Q: The target is a DUF4286 family protein from Bacteroidota.

Target sequence: MIIYNVTVKIDNSVHDEWLEWMKEVHIPDVMATGLFIDSKICKVVVDDDDGGTYSIQYTANSMDDYNKYQKEFAAKLQEEHTTKYKDKFVAFRTIMVVSKEFKL

Starting binder: KIVEQIVFIPSEKGGYHPAYDIKVRVILDADKGTLKLIKDGKTTIIDANSDDEIEKWAKDNGIMPKHLLFVAKYLKNLAKQ

The two are predicted to dock like this:
Amino acid sequence: MIIYNVTVKIDNSVHDEWLEWMKEVHIPDVMATGLFIDSKICKVVVDDDDGGTYSIQYTANSMDDYNKYQKEFAAKLQEEHTTKYKDKFVAFRTIMVVSKEFKL
Amino acid sequence: KIVEQIVFIPSEKGGYHPAYDIKVRVILDADKGTLKLIKDGKTTIIDANSDDEIEKWAKDNGIMPKHLLFVAKYLKNLAKQ
């Protein structure tokens, strides 16, 4: 399994609007591609951030599913976010391979 | 304290299209105040506390500077934990 993580710091001026839009519109749109099996949006605990840094994690069953998302959907979905919040955020991405999952 | 992460950062030419993200291995040595930046097998060491050096390296490597500045700040916060 692959975790696709986007770490975002959102400008405080649009924070509440952005968070609602992420939860109700954007993350559901990403999930609707059928290429991710789950997602989490997490507030990152950091000093002097004013509460504006988030990690959005998407789990794909395989690297092939992730690569298909990147090839077929990612540009449009990224443009949806960028067009709405231009100059209001900074971000970077990380890609992780799940080595082992532990469940109780 | 050393904190390390491999990150994919938006490029100047690609905008926010994820296929044009630039892969960088970023290694912060918080005690020395150095940022080691590894891209395409090439290593550069800069002052982790100099925004000008971070921005210059980002521009020289086709990276949107504001996102690399964010990566550096994020790693500094991790080093405090």
């Amino acid at each position: 399994m692959i975790i696709y993580n986007v770490t975002v710091k959102i400008d405080n001026s649009v924070h509440d609007e952005w968070l609602e839009w992420m939860k109700e519109v954007h993350i559901p749109d990403v999930m609707a591609t059928g290429l991710f099996i789950d997602s989490k949006i997490c507030k990152v605990v950091v000093d002097d951030d004013d509460g504006g840094t988030y990690s959005i994690q998407y789990t794909a069953n395989s690297m092939d599913d992730y690569n298909k998302y990147q090839k077929e959907f990612a540009a449009k979905l990224q443009e949806e976010h960028t067009t709405k919040y231009k100059d209001k955020f900074v971000a970077f991405r990380t890609i992780m391979v799940v080595s082992k999952e532990f469940k109780l | 304290k050393i904190v390390e992460q491999i990150v994919f950062i938006p490029s100047e030419k690609g905008g926010y299209h994820p296929a044009y993200d630039i892969k960088v291995r970023v290694i912060l040595d918080a005690d020395k105040g150095t940022l080691k930046l590894i891209k395409d097998g090439k290593t550069t060491i800069i002052d982790a506390n100099s925004d000008d050096e971070i921005e210059k390296w980002a521009k020289d490597n086709g990276i949107m500077p504001k996102h690399l500045l964010f990566v550096a700040k994020y790693l500094k916060n991790l080093a405090k934990q």

A: All structures and outcomes here are predictions, with no experiment behind them.

Q: Is the I6W/K73N mutant predicted to bind more tightly or more loosely than the starting binder?

A: Neither, so the start remains the parent. Binder position 6, on the first strand, only grazes target R93 and T94 with either side chain. K73N gives up just a marginal contact with target D48.

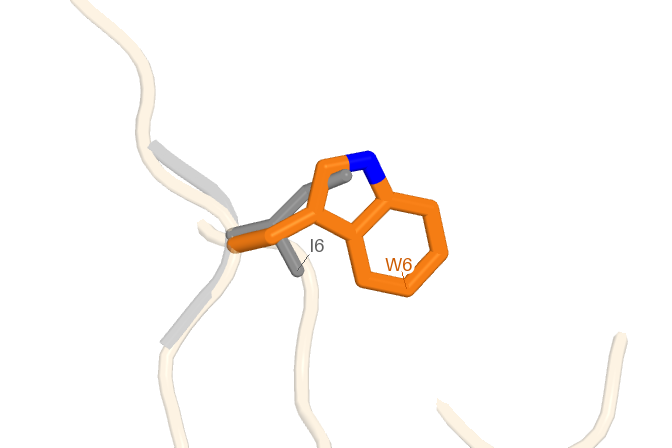
I6W, old side chain gray and new orange; target residues, blue in the close-ups, are too distant to appear here. Each close-up shows one of several predicted models, with close polar atoms joined by dashes; the text counts only contacts that most of the models share.

Q: Does I6L/D21I/F70D push predicted affinity up or down?

A: Far down, and the binder sits differently. D21I removes a loop's salt bridge to target R93. F70D, on the second helix, takes away a ring lying against target T7, V8, K9, T53, V90, A91 and F92. A carboxylate probably suits that largely nonpolar patch poorly.

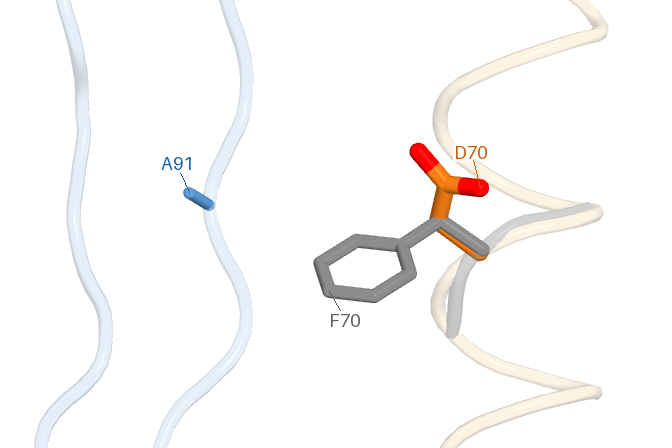
F70D near target A91, with the old binder laid onto the new pose.

Q: Is Q5L/Q81Y predicted to be the better binder?

A: No, comparable, and the parent stays. Binder L5 keeps the contact with target T94 and adds F92, while terminal Y81 hydrogen-bonds to target D47 in place of the V45 backbone.

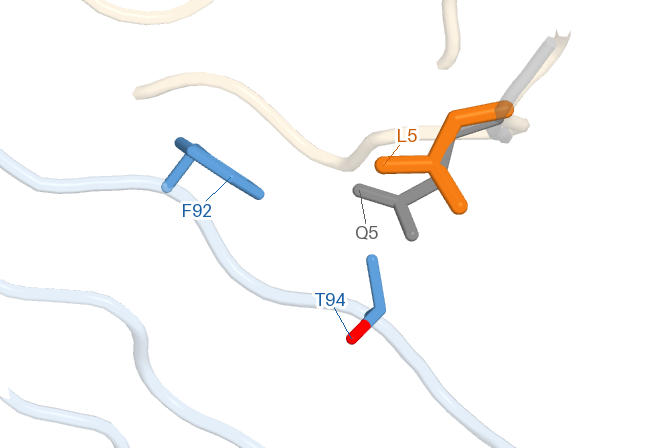
Q5L beside target F92 and T94.

Q: Quick check on F8W/F70Y/N77G: gain, loss or wash?

A: A large predicted loss. Binder W8 keeps the backbone hydrogen bond to target R93, but G77 lets go of target V46. Binder Y70 hydrogen-bonds to target T53 and loses T7, V8 and A91, suggesting that its hydroxyl disturbs the ring's fit.

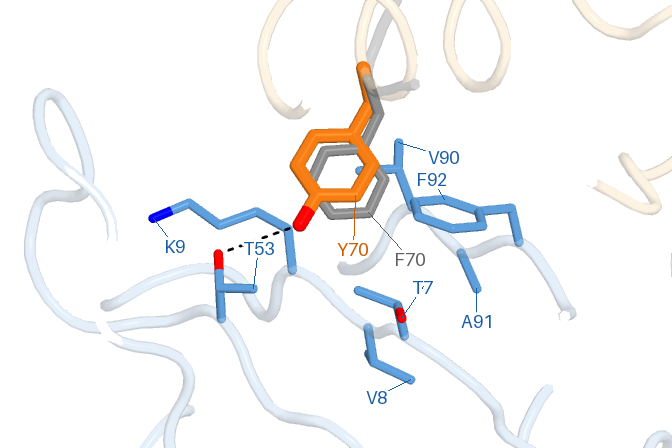
F70Y among target T7, V8, K9, T53 and V90 to F92.

Q: Should F8V/P10V/P18Y/V71Y bind more tightly or more loosely than the parent?

A: Far more loosely, by prediction. In the parent, F8 rests on target R93 and I95, P18 on target A74, Q78 and R93, and V71 on target F92. The mutant cannot be placed reliably, so its contacts offer no explanation.

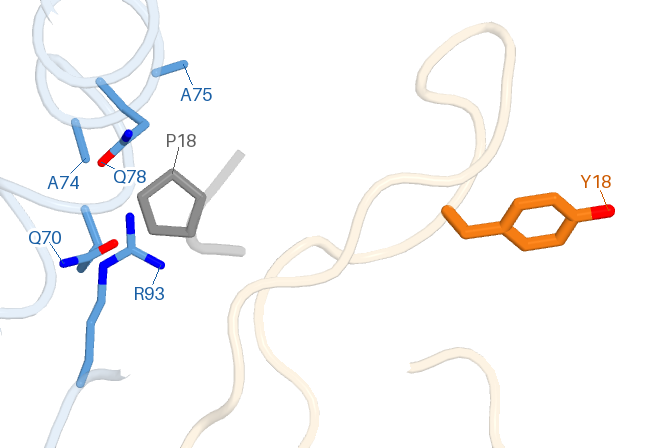
P18Y laid onto the parent's pose, near target Q70, A74, A75, Q78 and R93.

Q: Which way does K66R/Y74L move the expected affinity?

A: Neither way, it seems. Binder R66 stays against target V90 without the salt bridge to D87, and binder L74 keeps target F92 but loses T7. Both lost contacts look dispensable here.

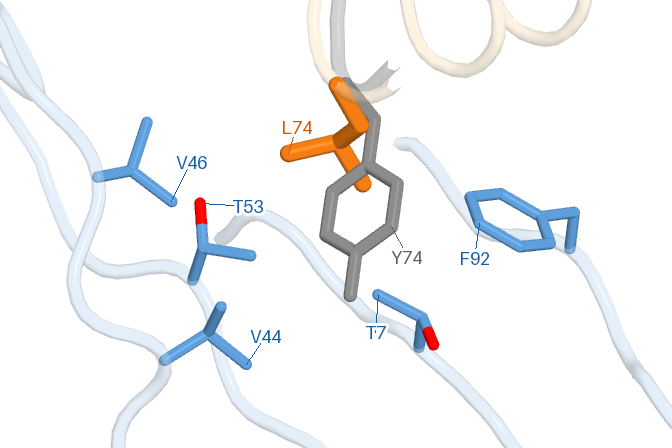
Y74L with target T7, V44, V46, T53 and F92.

Q: Is H17L/K66V/F70V predicted to improve on the parent?

A: No, it is predicted worse. Binder L17 and V66 still touch target A75 and V90 respectively, though the bridge to target D87 goes. Binder V70 reaches only target K9, V90 and F92, so valine may be too small for the patch.

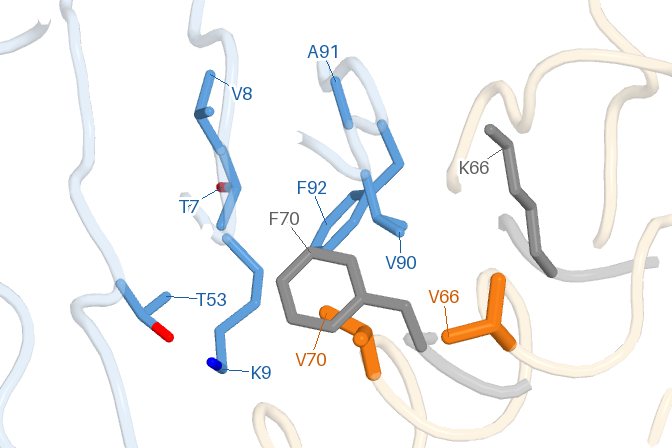
F70V and K66V with target T7 to K9, T53 and V90 to F92.

Q: Gain, loss or wash for Y16K/F70Y?

A: A predicted loss. The binder's loop residue Y16 lies against target Q78, T82 and F89, whereas lysine finds no lasting partner. Binder Y70 again covers less than phenylalanine, missing target V8, T53 and A91. Either mutation could be responsible.

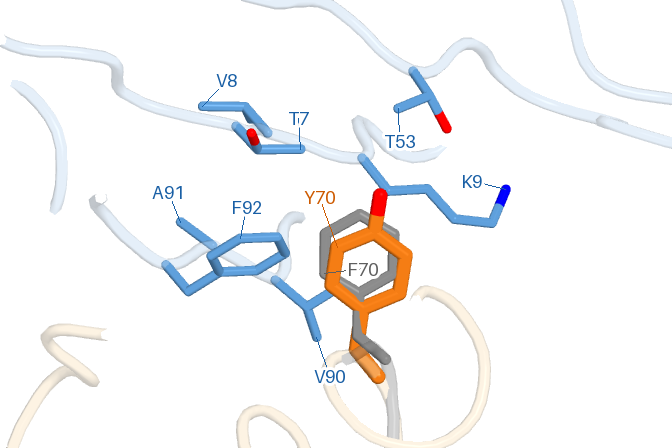
F70Y against target T7 to K9, T53 and V90 to F92.

Q: Is I6T/V7Y/Y16L/V71I a tighter or a looser binder?

A: Much looser in the prediction, though the contacts don't clearly say why. Binder Y7 and I71 still meet target F92, T6 stays peripheral, and L16 settles against target H81 and F89. Binder F70 loses target V8 and binder Y74 loses target T7, perhaps because added bulk near target F92 shifts the helix.

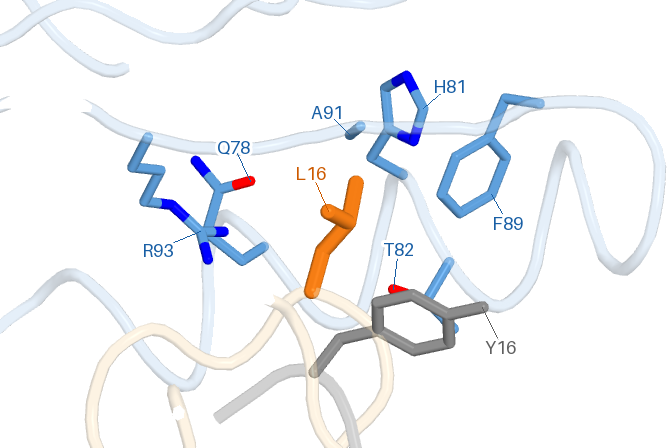
Y16L among target Q78, H81, T82, F89, A91 and R93.

Q: Does V7Y/K66R/F70M send affinity up or down?

A: Sharply down, as modelled. Binder Y7 keeps target F92, and binder R66 hydrogen-bonds to the target backbone at D87 and F89. Binder M70 touches only target K9, V90 and F92. Since K66R is tolerated in an earlier mutant, the lost ring or the bulkier position 7 is the likelier cause.

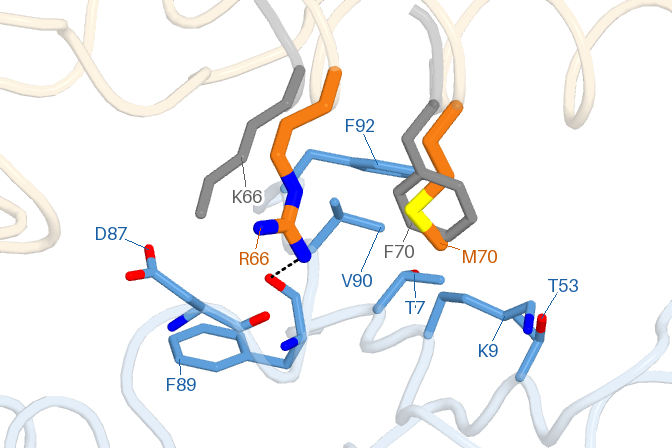
F70M and K66R with target T7, K9, T53, D87, F89, V90 and F92.

Q: Is I6K/F8N/K73E predicted to be the better binder?

A: Yes, and it becomes the parent. Binder E73 forms a salt bridge with target K9, a plausible benefit of reversing the charge. Binder N8 loses target I95 but keeps the backbone bond to R93, which needs no aromatic side chain, and binder K6 stays peripheral. No single mutation can be credited.

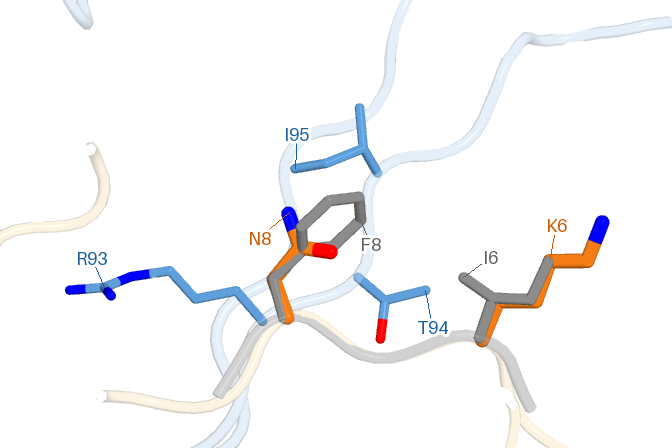
F8N and I6K beside target R93, T94 and I95.

Q: On that parent, is P10F/H67M a gain, a loss or a wash?

A: A predicted gain, and both are carried forward. Binder F10 lies against target A91 and R93, which proline only brushes. Binder M67 trades histidine's hydrogen bond to the target A91 backbone for packing on that residue, while keeping V90. The added nonpolar contact may be what helps.

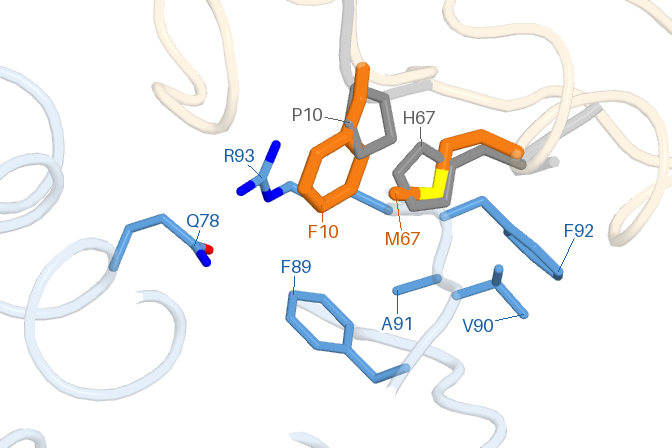
P10F and H67M with target Q78 and F89 to R93.

Q: Tighter or looser with N8E/P18E/L78P/Q81L?

A: Predicted far looser, with no dependable placement on the target. Binder L78 has no steady target contact to lose, but proline could disrupt its helix. The other three mutations all replace contacting residues, so the cause stays open.

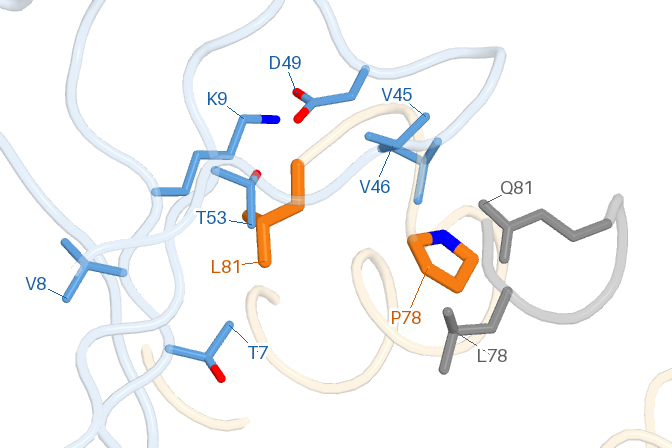
Q81L and L78P laid onto the parent's pose, with target T7 to K9, V45, V46, D49 and T53.

Q: Does K6I/F10P/P18S/M67H raise or lower predicted affinity?

A: It raises it, giving a new parent. Three mutations restore starting residues. The fourth, P18S, hydrogen-bonds to target Q70 and Q78, with a backbone bond to Q78 as well, and binder Y16 gains target H81, A91 and R93 while losing T82. Serine offers a hydroxyl and a backbone NH that proline lacks, which probably suits these glutamines, although it is not tested alone.

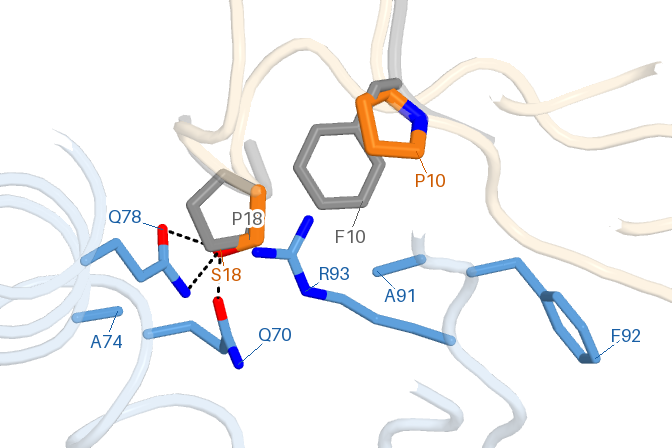
P18S and F10P with target Q70, A74, Q78 and A91 to R93.

Q: Is N8Y/H17N/E73K/N77S expected to bind better?

A: No, about equally, so it is not kept. Binder Y8 adds target I95, S77 keeps target V46, and N17 draws away from target A75. Binder K73 puts a like charge beside target K9. Either the lost salt bridge matters only modestly or the new packing offsets it.

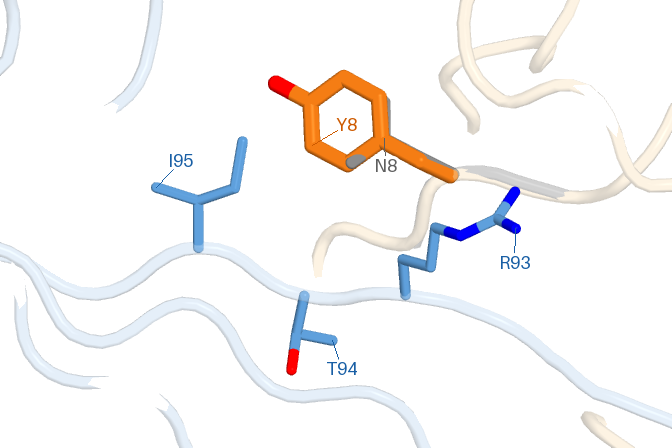
N8Y beside target R93, T94 and I95.

Q: And H17M/F70T/V71L/E73D: gain, loss or wash?

A: A heavy predicted loss. Binder M17 and L71 preserve the old contacts, but the small, polar T70 holds only target K9 and V90. Binder D73 loses the salt bridge to target K9, perhaps because aspartate is shorter than glutamate.

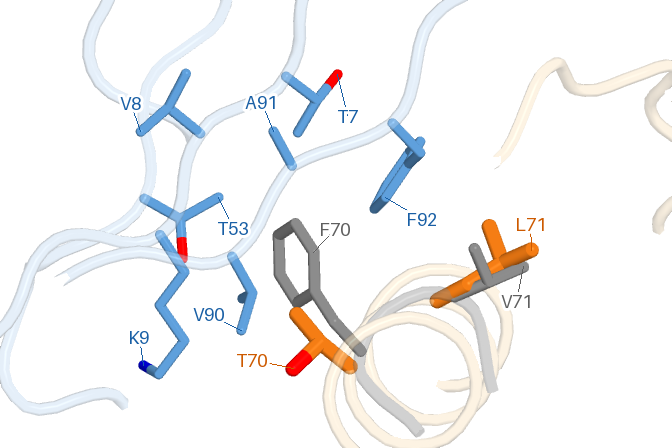
F70T and V71L with target T7 to K9, T53 and V90 to F92.

Q: Does S18Q/H67E/F70Q bind more tightly or more loosely than the parent?

A: Far more loosely, the prediction says. Binder Q18 gains contacts, including target Y4 and Y66, and binder Q70 hydrogen-bonds to the target backbone at T7, V90 and A91. These apparently cannot make up for the missing ring, binder E67's lost bond to target A91, and binder Y16's retreat from target Q78, H81 and R93.

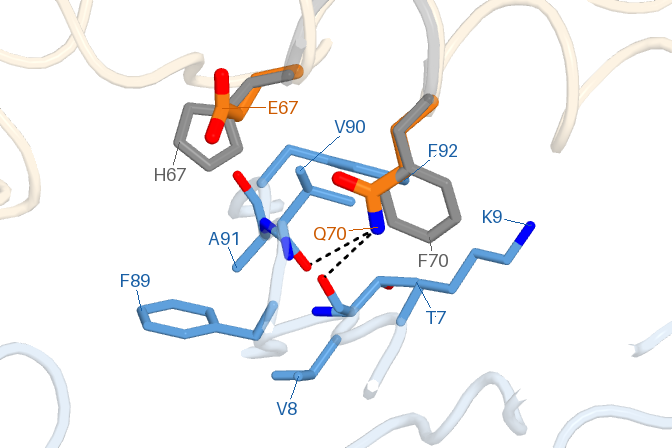
F70Q and H67E with target T7 to K9 and F89 to F92.

Q: Up or down for H17F/F70V?

A: Predicted affinity goes far down. Binder F17 keeps target A75 and adds E79, while binder V70 again loses target T7, V8, T53 and A91. That points to F70V as the likelier cause.

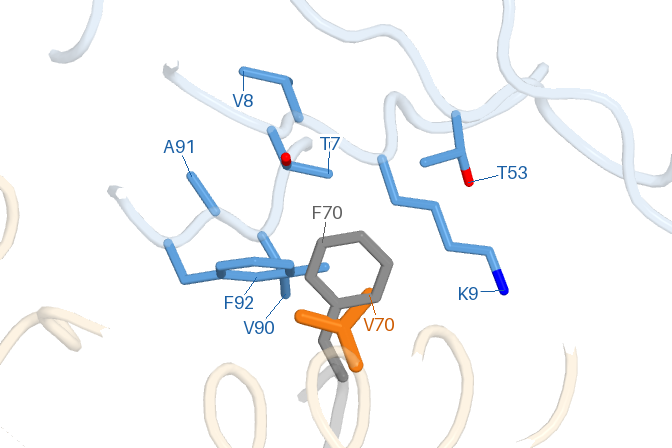
F70V among target T7 to K9, T53 and V90 to F92.

Q: Is I6M/H67E/Y74Q predicted to beat the parent?

A: No, it is predicted worse. Binder M6 stays peripheral, E67 loses the bond to target A91, and Q74 loses target T7. Binder Y16 also sheds contacts. Leucine at 74 is tolerated earlier despite losing target T7, so the trouble may be charge or polarity beside target V90 and F92.

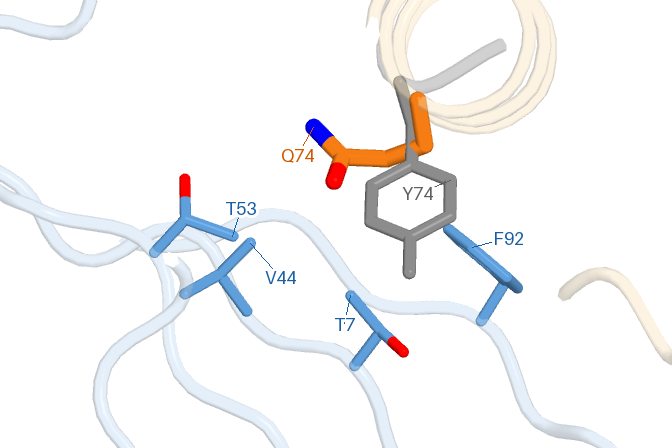
Y74Q with target T7, V44, T53 and F92.

Q: Which design comes out best overall?

A: The current parent, which is the start plus F8N/P18S/K73E. It is predicted to bind far better than the start, with a confidently modelled interface.

Final binder: KIVEQIVNIPSEKGGYHSAYDIKVRVILDADKGTLKLIKDGKTTIIDANSDDEIEKWAKDNGIMPKHLLFVAEYLKNLAKQ

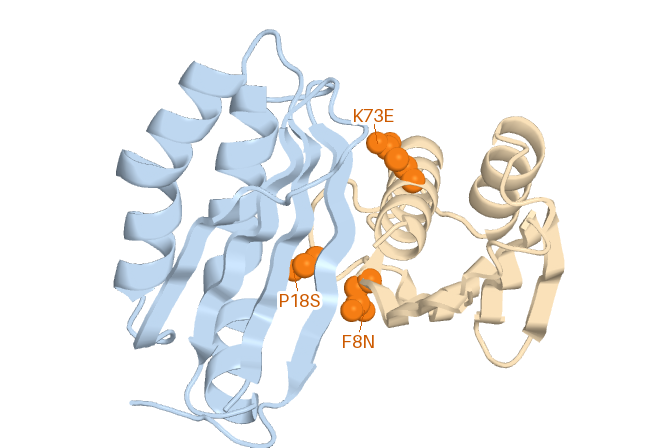
The final complex, target pale blue and binder pale orange, with side chains that differ from the start as orange spheres.

Q: What does this target want from a binder?

A: Above all, the predictions favor phenylalanine at binder position 70, spanning target T7 to K9, T53 and V90 to F92. Every mutant replacing it fares worse, though each carries other mutations too. Around it, they favor compact valines at binder 7 and 71 and tyrosine or leucine at 74, all against target F92, with histidine or methionine at binder 67. Glutamate at binder 73 complements target K9 but does not appear essential.

Binder position 8 pairs with target R93 through its backbone and accepts asparagine or an aromatic ring, while binder D21 supplies a salt bridge to the same arginine. In the binder's loop, the predictions favor Y16 against target Q78, H81 and F89, and a small hydrogen-bonding serine at 18 facing target Q70 and Q78.

They disfavor mutants with tyrosine at binder 7, glutamate at 67, a replacement for Y16 or a proline in the second helix, although none of these is tested alone. Extra hydrogen bonds do not appear to substitute for the ring at binder 70.